# Interface substitutions in an antibody Fv designed against an EndoU nuclease

The target was an EndoU nuclease from *Pseudarcicella hirudinis*, possibly a single domain of the full protein. Its binding site combined a short helical segment and the following loop with several strand residues and the end of the chain. All structures were computed, and binding outcomes were estimated from the predicted interfaces, not measured.

Target sequence: MEHIVSGHMNGGSRVSSLKSLFPDYMSERQVNSAIRNAYKNVTEKLQTQGDRILLRGTTDSGLNIEMWLNTNTKTIETAYPIY

Starting Fv: VH: QVQLQESGPGLVAPSQSLSITCTVSGFSLTSGHVNWVRQPPGKGLEWLGMIIADGETDYNSALKSRLSISKDNSKSQVFLKMNSLHTDDTARYYCARLDRNILDYWGQGTTVTVSS VL: DIVLTQSPASLSASVGETVTITCRASGNMFILVAWYQQKQGKSPQLLVYYADNLADGVPSRFSGSGSGTQYSLKINSLQPDDFGSYYCQHMVYPRTFGGGTKLEIK

Modelled complex:
């Protein structure tokens, strides 16, 4: 597991913050798994704002997820589904 | 071109239910997503909820117990139902397309008045 | 549950002036902020998304900025056609709108 995703998901409370950005039926574990899966499947870098890069990936189940990577802290600061 | 048009009852009595239809054209409900937003007279916009292409729904938590959103893909129609109406539910109701998490096309809205 | 507070609630300005409208959030929005313009009697129209990206067809005298909990919409060289109401919105759940800012042209 890559340091970037692991560091972001560690501590439980960060996953709890991001869960509210995902559908109600997804558990915290499912949200964490989806973000990690989408990060492994990132196909493009879409935008840069300061130290942050917008990435897009798709889970194996077809859920599209955008992720904001902070290049200084090497962590994913937020992630959310895109429709 | 993408268009959305709302059709509703106009006047509804308190305690009854509201039903509004959003008819879309220029995109398919099998791949597109629709949101509902309302605006009471002289007041701001309030997000009500949405239905995405695969049929999953999401709602404003304060209103969730009274709202139901559904659709008919073959008729290009999205439906909003709100139960247990109160006079505070008087508003202009909009449907809008969600694309890349922005509301890029809006209907003209339909006014619903909740009054005896 | 993100709460968005816009300020000012209303303002009057003359043609040619520069105005700034602010949107403060109760929590970090991670630049997931859109701005909409609503002219009187009309439906809202998108102006800005991801805090600072102009929607297609929007004049360059509009600009968005901000990060964290505070975001702004700036209108340079105000035109008569710019009067109406302006709303910020959280772009993900909850998709909350700010309370609005009514801009009147003096």
């Amino acid at each position: 597991m890559e340091h970037i995703v692991s560091g972001h998901m560690n501590g439980g409370s960060r996953v709890s913050s991001l869960k509210s950005l995902f559908p109600d039926y997804m558990s915290e574990r499912q949200v964490n798994s989806a973000i990690r899966n989408a990060y492994k499947n990132v196909t493009e870098k879409l935008q840069t704002q300061g130290d942050r890069i917008l990435l897009r990936g798709t889970t194996d189940s077809g859920l599209n997820i955008e992720m904001w990577l902070n290049t200084n802290t090497k962590t994913i600061e937020t992630a959310y589904p895109i429709y | 071109q993408v268009q959305l048009q709302e059709s509703g009852p106009g006047l509804v009595a308190p305690s009854q239910s509201l039903s509004i239809t959003c008819t879309v054209s220029g995109f398919s409900l099998t791949s597109g997503h629709v949101n509902w937003v309302r605006q009471p007279p002289g007041k701001g916009l309030e997000w009500l909820g949405m239905i995405i292409a695969d049929g999953e729904t999401d709602y404003n938590s304060a209103l969730k117990s009274r709202l139901s959103i559904s659709k008919d893909n073959s008729k290009s129609q999205v439906f909003l139902k709100m139960n247990s109406l109160h006079t505070d539910d008087t508003a202009r109701y909009y449907c809008a397309r969600l694309d890349r998490n922005i509301l890029d096309y809006w209907g003209q809205g339909t006014t619903v008045t909740v009054s005896s | 549950d993100i709460v968005l507070t816009q300020s000012p609630a209303s303002l009057s300005a003359s043609v040619g002036e520069t105005v700034t409208i602010t949107c403060r959030a109760s929590g970090n929005m991670f630049i997931l902020v859109a701005w909409y313009q609503q002219k009187q009697g009309k439906s809202p129209q998108l102006l800005v998304y991801y805090a600072d990206n102009l929607a297609d067809g929007v004049p360059s005298r509009f600009s968005g900025s901000g990060s964290g909990t505070q975001y702004s919409l700036k209108i340079n060289s105000l035109q008569p056609d710019d009067f109406g109401s302006y709303y910020c919105q959280h772009m993900v759940y909850p998709r909350t709108f700010g309370g609005g800012t009514k801009l009147e042209i003096k």

Residues are numbered sequentially along each chain rather than by an antibody scheme, and those labelled heavy or light belong to the binder. In the starting model, the heavy chain surrounded target Tyr83, while the light chain lay against target Leu21, Trp68 and Tyr80. Each mutant was made from, and compared with, the running best.

## 1. Heavy H33Y and D99Y

With heavy H33Y and D99Y, the Fv was predicted to bind worse, and neither substitution was kept. Heavy His33 in CDR-H1 had rested against target Tyr83, which heavy Asp99 in CDR-H3 only grazed. Two larger rings may have crowded that tyrosine, but the mutant could not be placed confidently enough to tell.

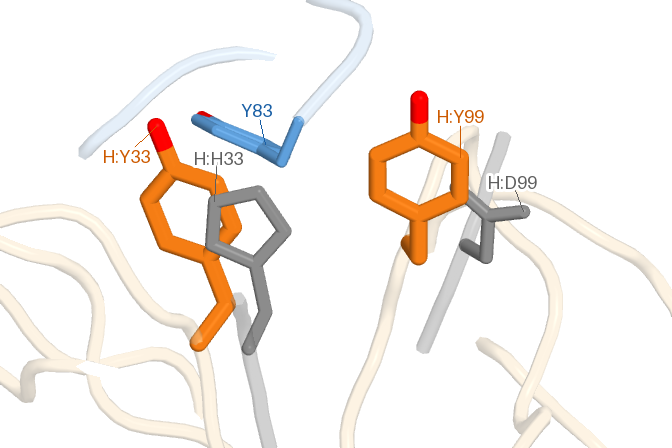
Heavy H33Y and D99Y beside target Tyr83, with old side chains in gray, new ones in orange and target residues in blue. Here and below, any dashes link polar atoms that lie close in one sampled model; some don't hold up in repeat predictions, and the text doesn't count them.

## 2. Heavy R100N and light L32V

Heavy R100N with light L32V was expected to leave affinity about the same, so the starting design stood. In CDR-H3, asparagine removed a positive charge near target Arg56 and lost the packing against target Ile82, while the backbone hydrogen bond to target Tyr83 survived. The two changes may have offset each other. In CDR-L1, valine met target Tyr80 as leucine had.

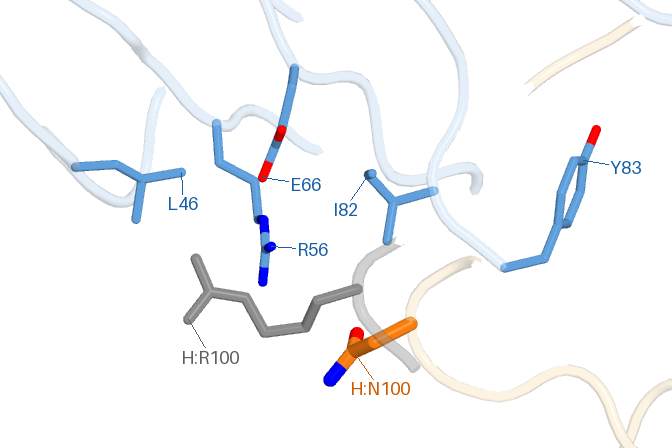
Heavy R100N with target Arg56, Ile82 and Tyr83.

## 3. Light F30Y and V92Y

The light F30Y and V92Y mutant showed far poorer predicted binding and was discarded. Light Phe30 in CDR-L1 had lain against target Glu77 and Thr78, and light Val92 in CDR-L3 against target Leu21 and Tyr80. No reliable complex emerged. Tyrosine may have been too large for the space that valine filled, although the substitutions were not tested separately.

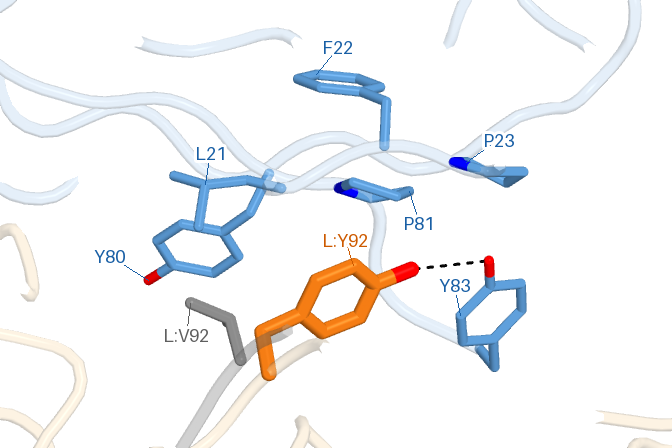
Light V92Y with target residues including Leu21 and Tyr80.

## 4. Light F30W and L32F

As for light F30W and L32F, modelled binding ended up far worse, and the running best was unchanged. Both enlarged CDR-L1 side chains that already touched the target, light Phe30 at target Glu77 and Thr78, and light Leu32 at target Tyr80. Crowding against these strand residues is plausible, but the mutant's position was uncertain.

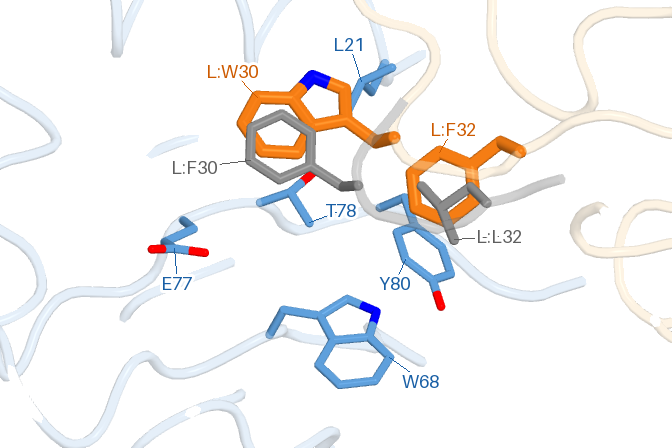
Light F30W and L32F with target Trp68, Glu77, Thr78 and Tyr80.

## 5. Heavy L98I and light I31V

Heavy L98I with light I31V was expected to leave affinity essentially intact, and the pair was not adopted. Heavy Leu98 in CDR-H3 had sat against target Tyr83, and light Ile31 in CDR-L1 against target Trp68. Their replacements scarcely reached those rings, which suggests that some loosening of both hydrophobic contacts was tolerated.

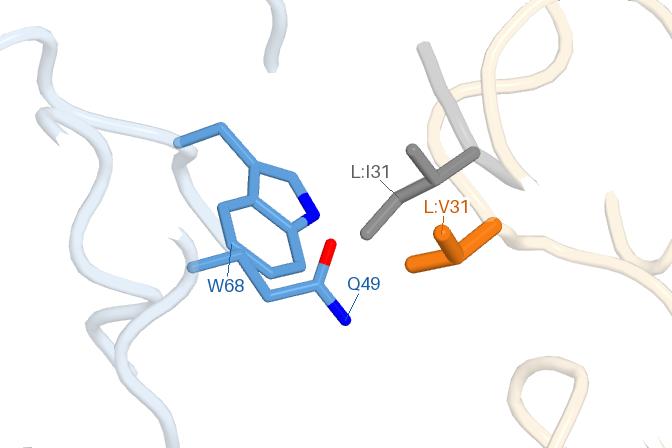
Light I31V with target Gln49 and Trp68.

## 6. Heavy H33F and L98V

The heavy H33F and L98V mutant showed much poorer computed binding and was set aside. Both original residues had flanked target Tyr83, and without them no dependable binding mode was found. Phenylalanine lacks histidine's polar ring nitrogens and valine is shorter than leucine, so either could have disturbed the fit around that tyrosine.

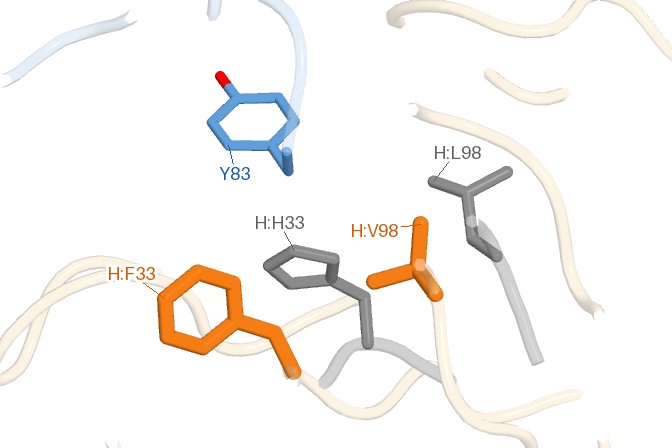
Heavy H33F and L98V with target Tyr83.

## 7. Light F30Y and L32Q

With light F30Y and L32Q, the Fv was predicted to bind better and became the running best. Light Tyr30 retained the contact with target Thr78, reached target Trp68, and hydrogen-bonded to target Glu77, which phenylalanine had merely leaned on. Light Gln32 preserved leucine's packing against target Tyr80 and added a hydrogen bond to it. Light Tyr93 also gained contact with target Leu21.

This partly polar surface apparently suited side chains that added hydrogen bonding with little extra bulk. The result also cast suspicion on light V92Y in mutant 3.

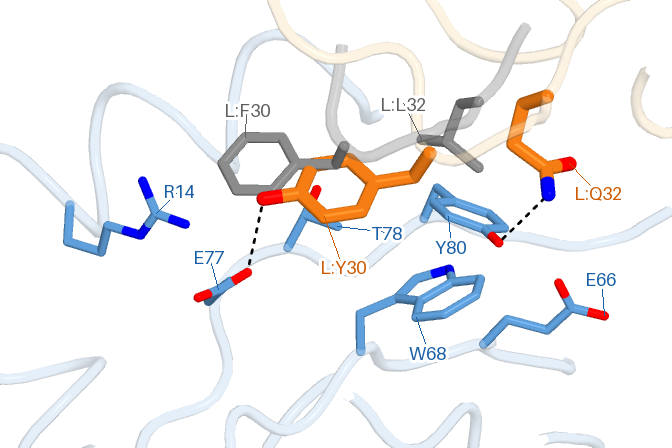
Light F30Y and L32Q with target Trp68, Glu77, Thr78 and Tyr80.

## 8. Heavy D58F and N101Y

Heavy D58F with N101Y was expected to lower affinity sharply and was rejected. Heavy Asp58 in CDR-H2 had touched target Pro23 and hydrogen-bonded to the backbone of target Asp24, despite the two aspartates' like charges. Heavy Asn101 in CDR-H3 had bonded to the backbone of target Pro81 and Tyr83 while resting on Ile82. Aromatic rings probably could not reproduce these short polar contacts, although the mutant gave no trustworthy pose to inspect.

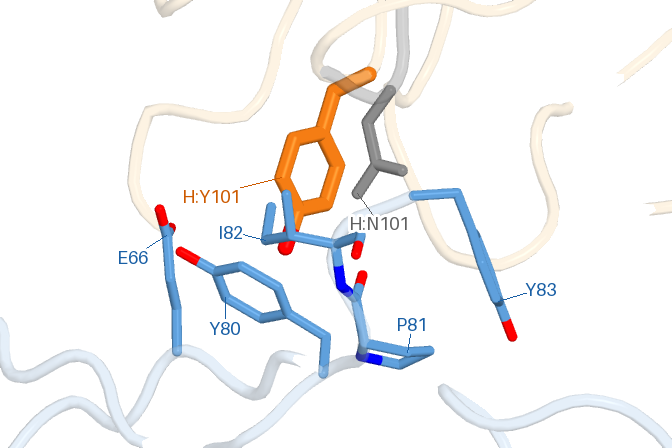
Heavy N101Y, with the mutant laid onto the earlier design's pose, near target Pro81, Ile82 and Tyr83.

## 9. Heavy Y59N and light R95Y

The heavy Y59N and light R95Y mutant showed better predicted binding, and both substitutions were carried forward. In CDR-H2, heavy Tyr59 had brushed target Asp24, whereas asparagine made no consistent contact. In CDR-L3, light residue 95 only skimmed target Tyr83, before and after. These contacts did not explain the gain. It may have been indirect, since heavy Met50 gained packing against target Pro23, and light Val92 against target Leu21.

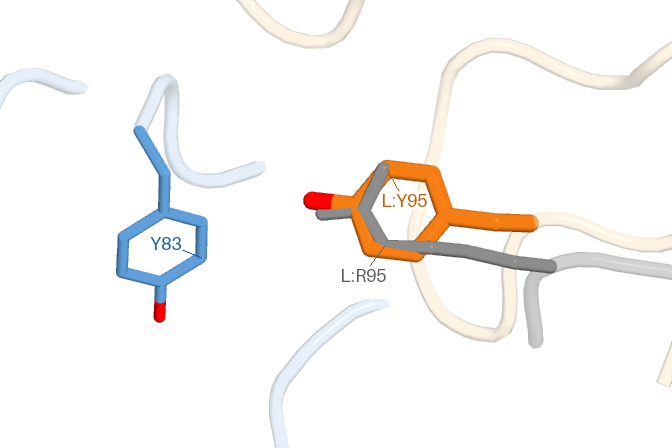
Light R95Y with target Tyr83.

## 10. Heavy D58G and light Y50D

As for heavy D58G and light Y50D, modelled binding ended up better, giving a new running best. Glycine gave up heavy Asp58's backbone hydrogen bond to target Asp24 and most of its contact with target Pro23 and Asp24, but it also removed a negative charge beside that acidic residue. Relief of repulsion may have outweighed the losses.

Light Tyr50 in CDR-L2 had bonded to target Glu66 in the starting design, but by this stage it had no stable contact, and nor did aspartate. A contribution from that substitution could nevertheless not be excluded.

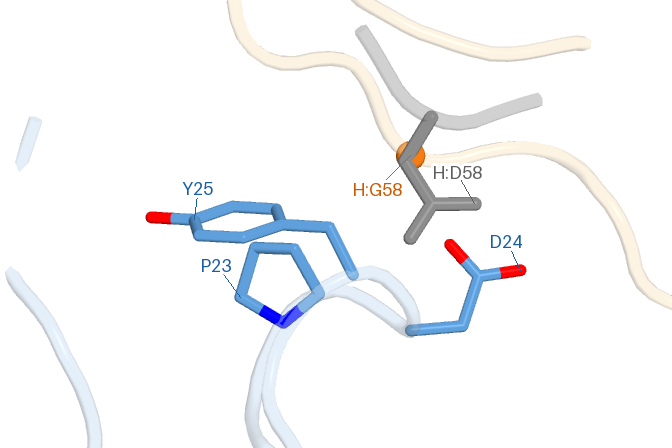
Heavy D58G with target Pro23, Asp24 and Tyr25.

## 11. Heavy L98Y and light Y93L

Heavy L98Y with light Y93L was expected to lower affinity greatly and was not kept. Heavy Tyr98 still met target Tyr83, and light Leu93 in CDR-L3 still covered target Leu21, Phe22 and Pro23. However, heavy Met50 lost target Pro23, and heavy Asn101 lost its hydrogen bond to target Pro81 and its backbone-to-backbone bond with target Tyr83. The larger ring in CDR-H3 may have displaced its neighbours, though the light substitution could also have contributed.

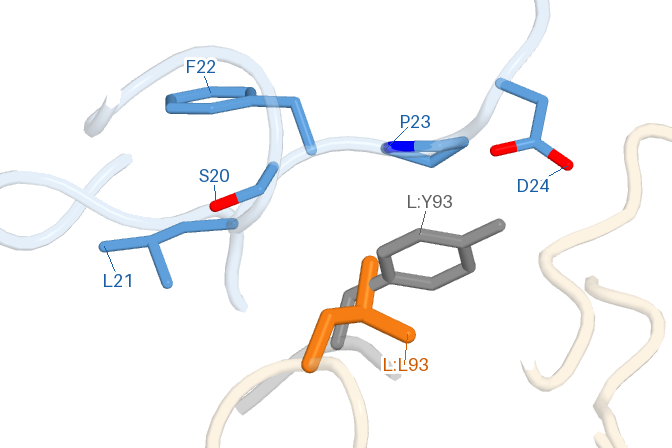
Light Y93L with target Leu21, Phe22 and Pro23.

## 12. Heavy G58R and N101Y

The heavy G58R and N101Y mutant showed far poorer computed binding and was dropped. Heavy Gly58 had made only glancing contact with target Pro23 and Asp24. Arginine could in principle pair with that aspartate, but no convincing complex was obtained. Because mutant 8 shared heavy N101Y, loss of asparagine's bonds to the backbone of target Pro81 and Tyr83 was the simplest common explanation.

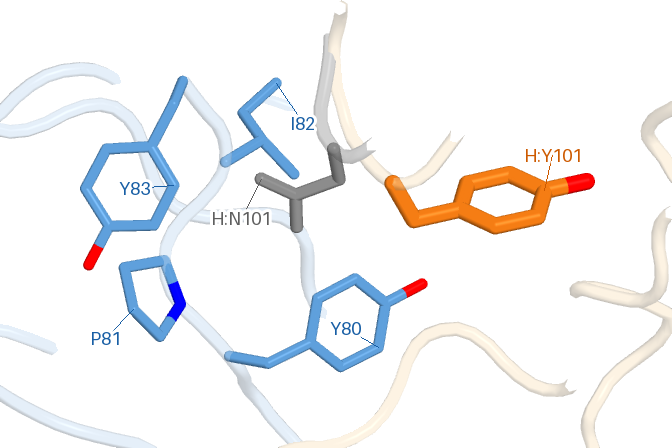
Heavy N101Y with target Tyr80, Pro81, Ile82 and Tyr83.

## 13. Heavy D99I and light Y30F

With heavy D99I and light Y30F, the Fv was predicted to bind about as well as before, and the running best stood. Heavy residue 99 stayed at the fringe of target Tyr83. Light Phe30 lost the hydrogen bond to target Glu77 but lay against target Trp68, Glu77 and Thr78, suggesting that the ring mattered more than its hydroxyl.

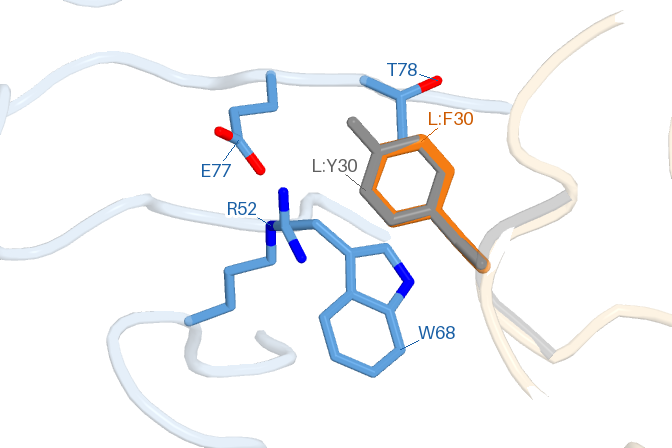
Light Y30F with target Arg52, Trp68, Glu77 and Thr78.

## 14. Heavy N59Y and light Y30F

Heavy N59Y with light Y30F was expected to leave affinity much as it was, and neither reversion was adopted. Heavy residue 59 hardly touched target Asp24 in either form, and light Phe30 again exchanged the hydrogen bond to target Glu77 for packing. By inference, light L32Q and R95Y may have mattered more than their partners in mutants 7 and 9, although neither was tested alone.

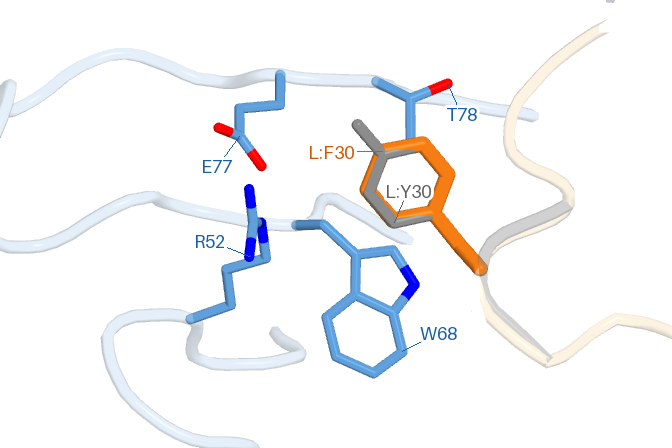
Light Y30F beside target Trp68, Glu77 and Thr78.

## 15. Heavy D99W and N101L

The heavy D99W and N101L mutant showed much poorer predicted binding and was discarded. Heavy Trp99, like aspartate, made only marginal contact with target Tyr83. Heavy Leu101 kept the packing against target Ile82 but lost the hydrogen bonds to target Pro81 and Tyr83. Leucine is close to asparagine in size, so the missing amide was the likelier cause, though the added tryptophan could not be ruled out.

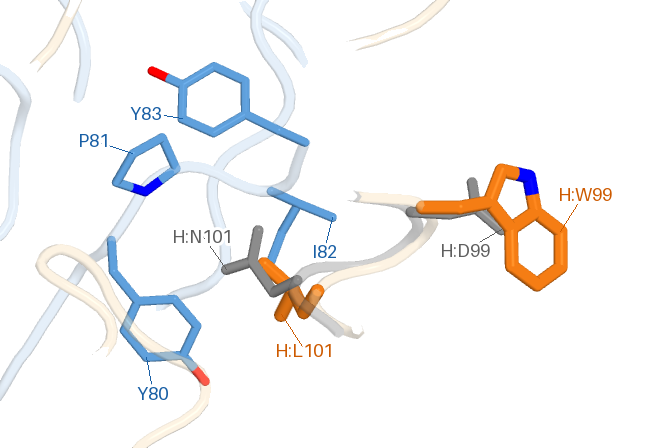
Heavy N101L and D99W with target Tyr80, Pro81, Ile82 and Tyr83.

## The final design and the target's preferences

Mutant 10 was the best overall and was predicted to bind far better than the starting Fv, with a confidently modelled interface. It carried heavy D58G and Y59N, and light F30Y, L32Q, Y50D and R95Y.

Final Fv: VH: QVQLQESGPGLVAPSQSLSITCTVSGFSLTSGHVNWVRQPPGKGLEWLGMIIADGETGNNSALKSRLSISKDNSKSQVFLKMNSLHTDDTARYYCARLDRNILDYWGQGTTVTVSS VL: DIVLTQSPASLSASVGETVTITCRASGNMYIQVAWYQQKQGKSPQLLVYDADNLADGVPSRFSGSGSGTQYSLKINSLQPDDFGSYYCQHMVYPYTFGGGTKLEIK

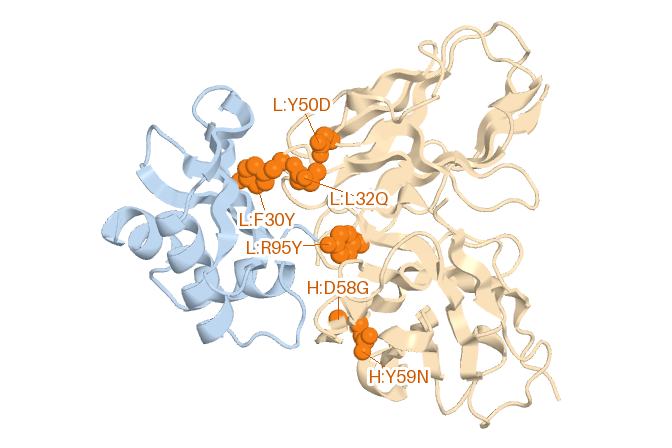
The final complex, with the target in pale blue, the binder in pale orange and side chains that differ from the start as orange spheres.

Because substitutions came in pairs, preferences at single positions remain inferences. The predictions favored enclosing target Tyr83 with heavy His33, Met50, Ile52 and Leu98, while the small amide of heavy Asn101 bonded to the target backbone. Along the strands, they favored tyrosine or phenylalanine at light 30, an aliphatic residue at light 31 near target Trp68, and glutamine at light 32 against target Tyr80. Compact light Val92 and aromatic light Tyr93 covered the patch around target Leu21, and tyrosine at light 95 accompanied a gain despite little direct contact. Near target Asp24, the favored arrangement kept the salt bridge from heavy framework Lys64 and had glycine in place of the acid at heavy 58.

The changes to avoid, on these predictions, were tyrosine or leucine at heavy 101, tyrosine or phenylalanine at heavy 33, tyrosine at heavy 98 or light 92, and bulkier rings at light 30 and 32 together.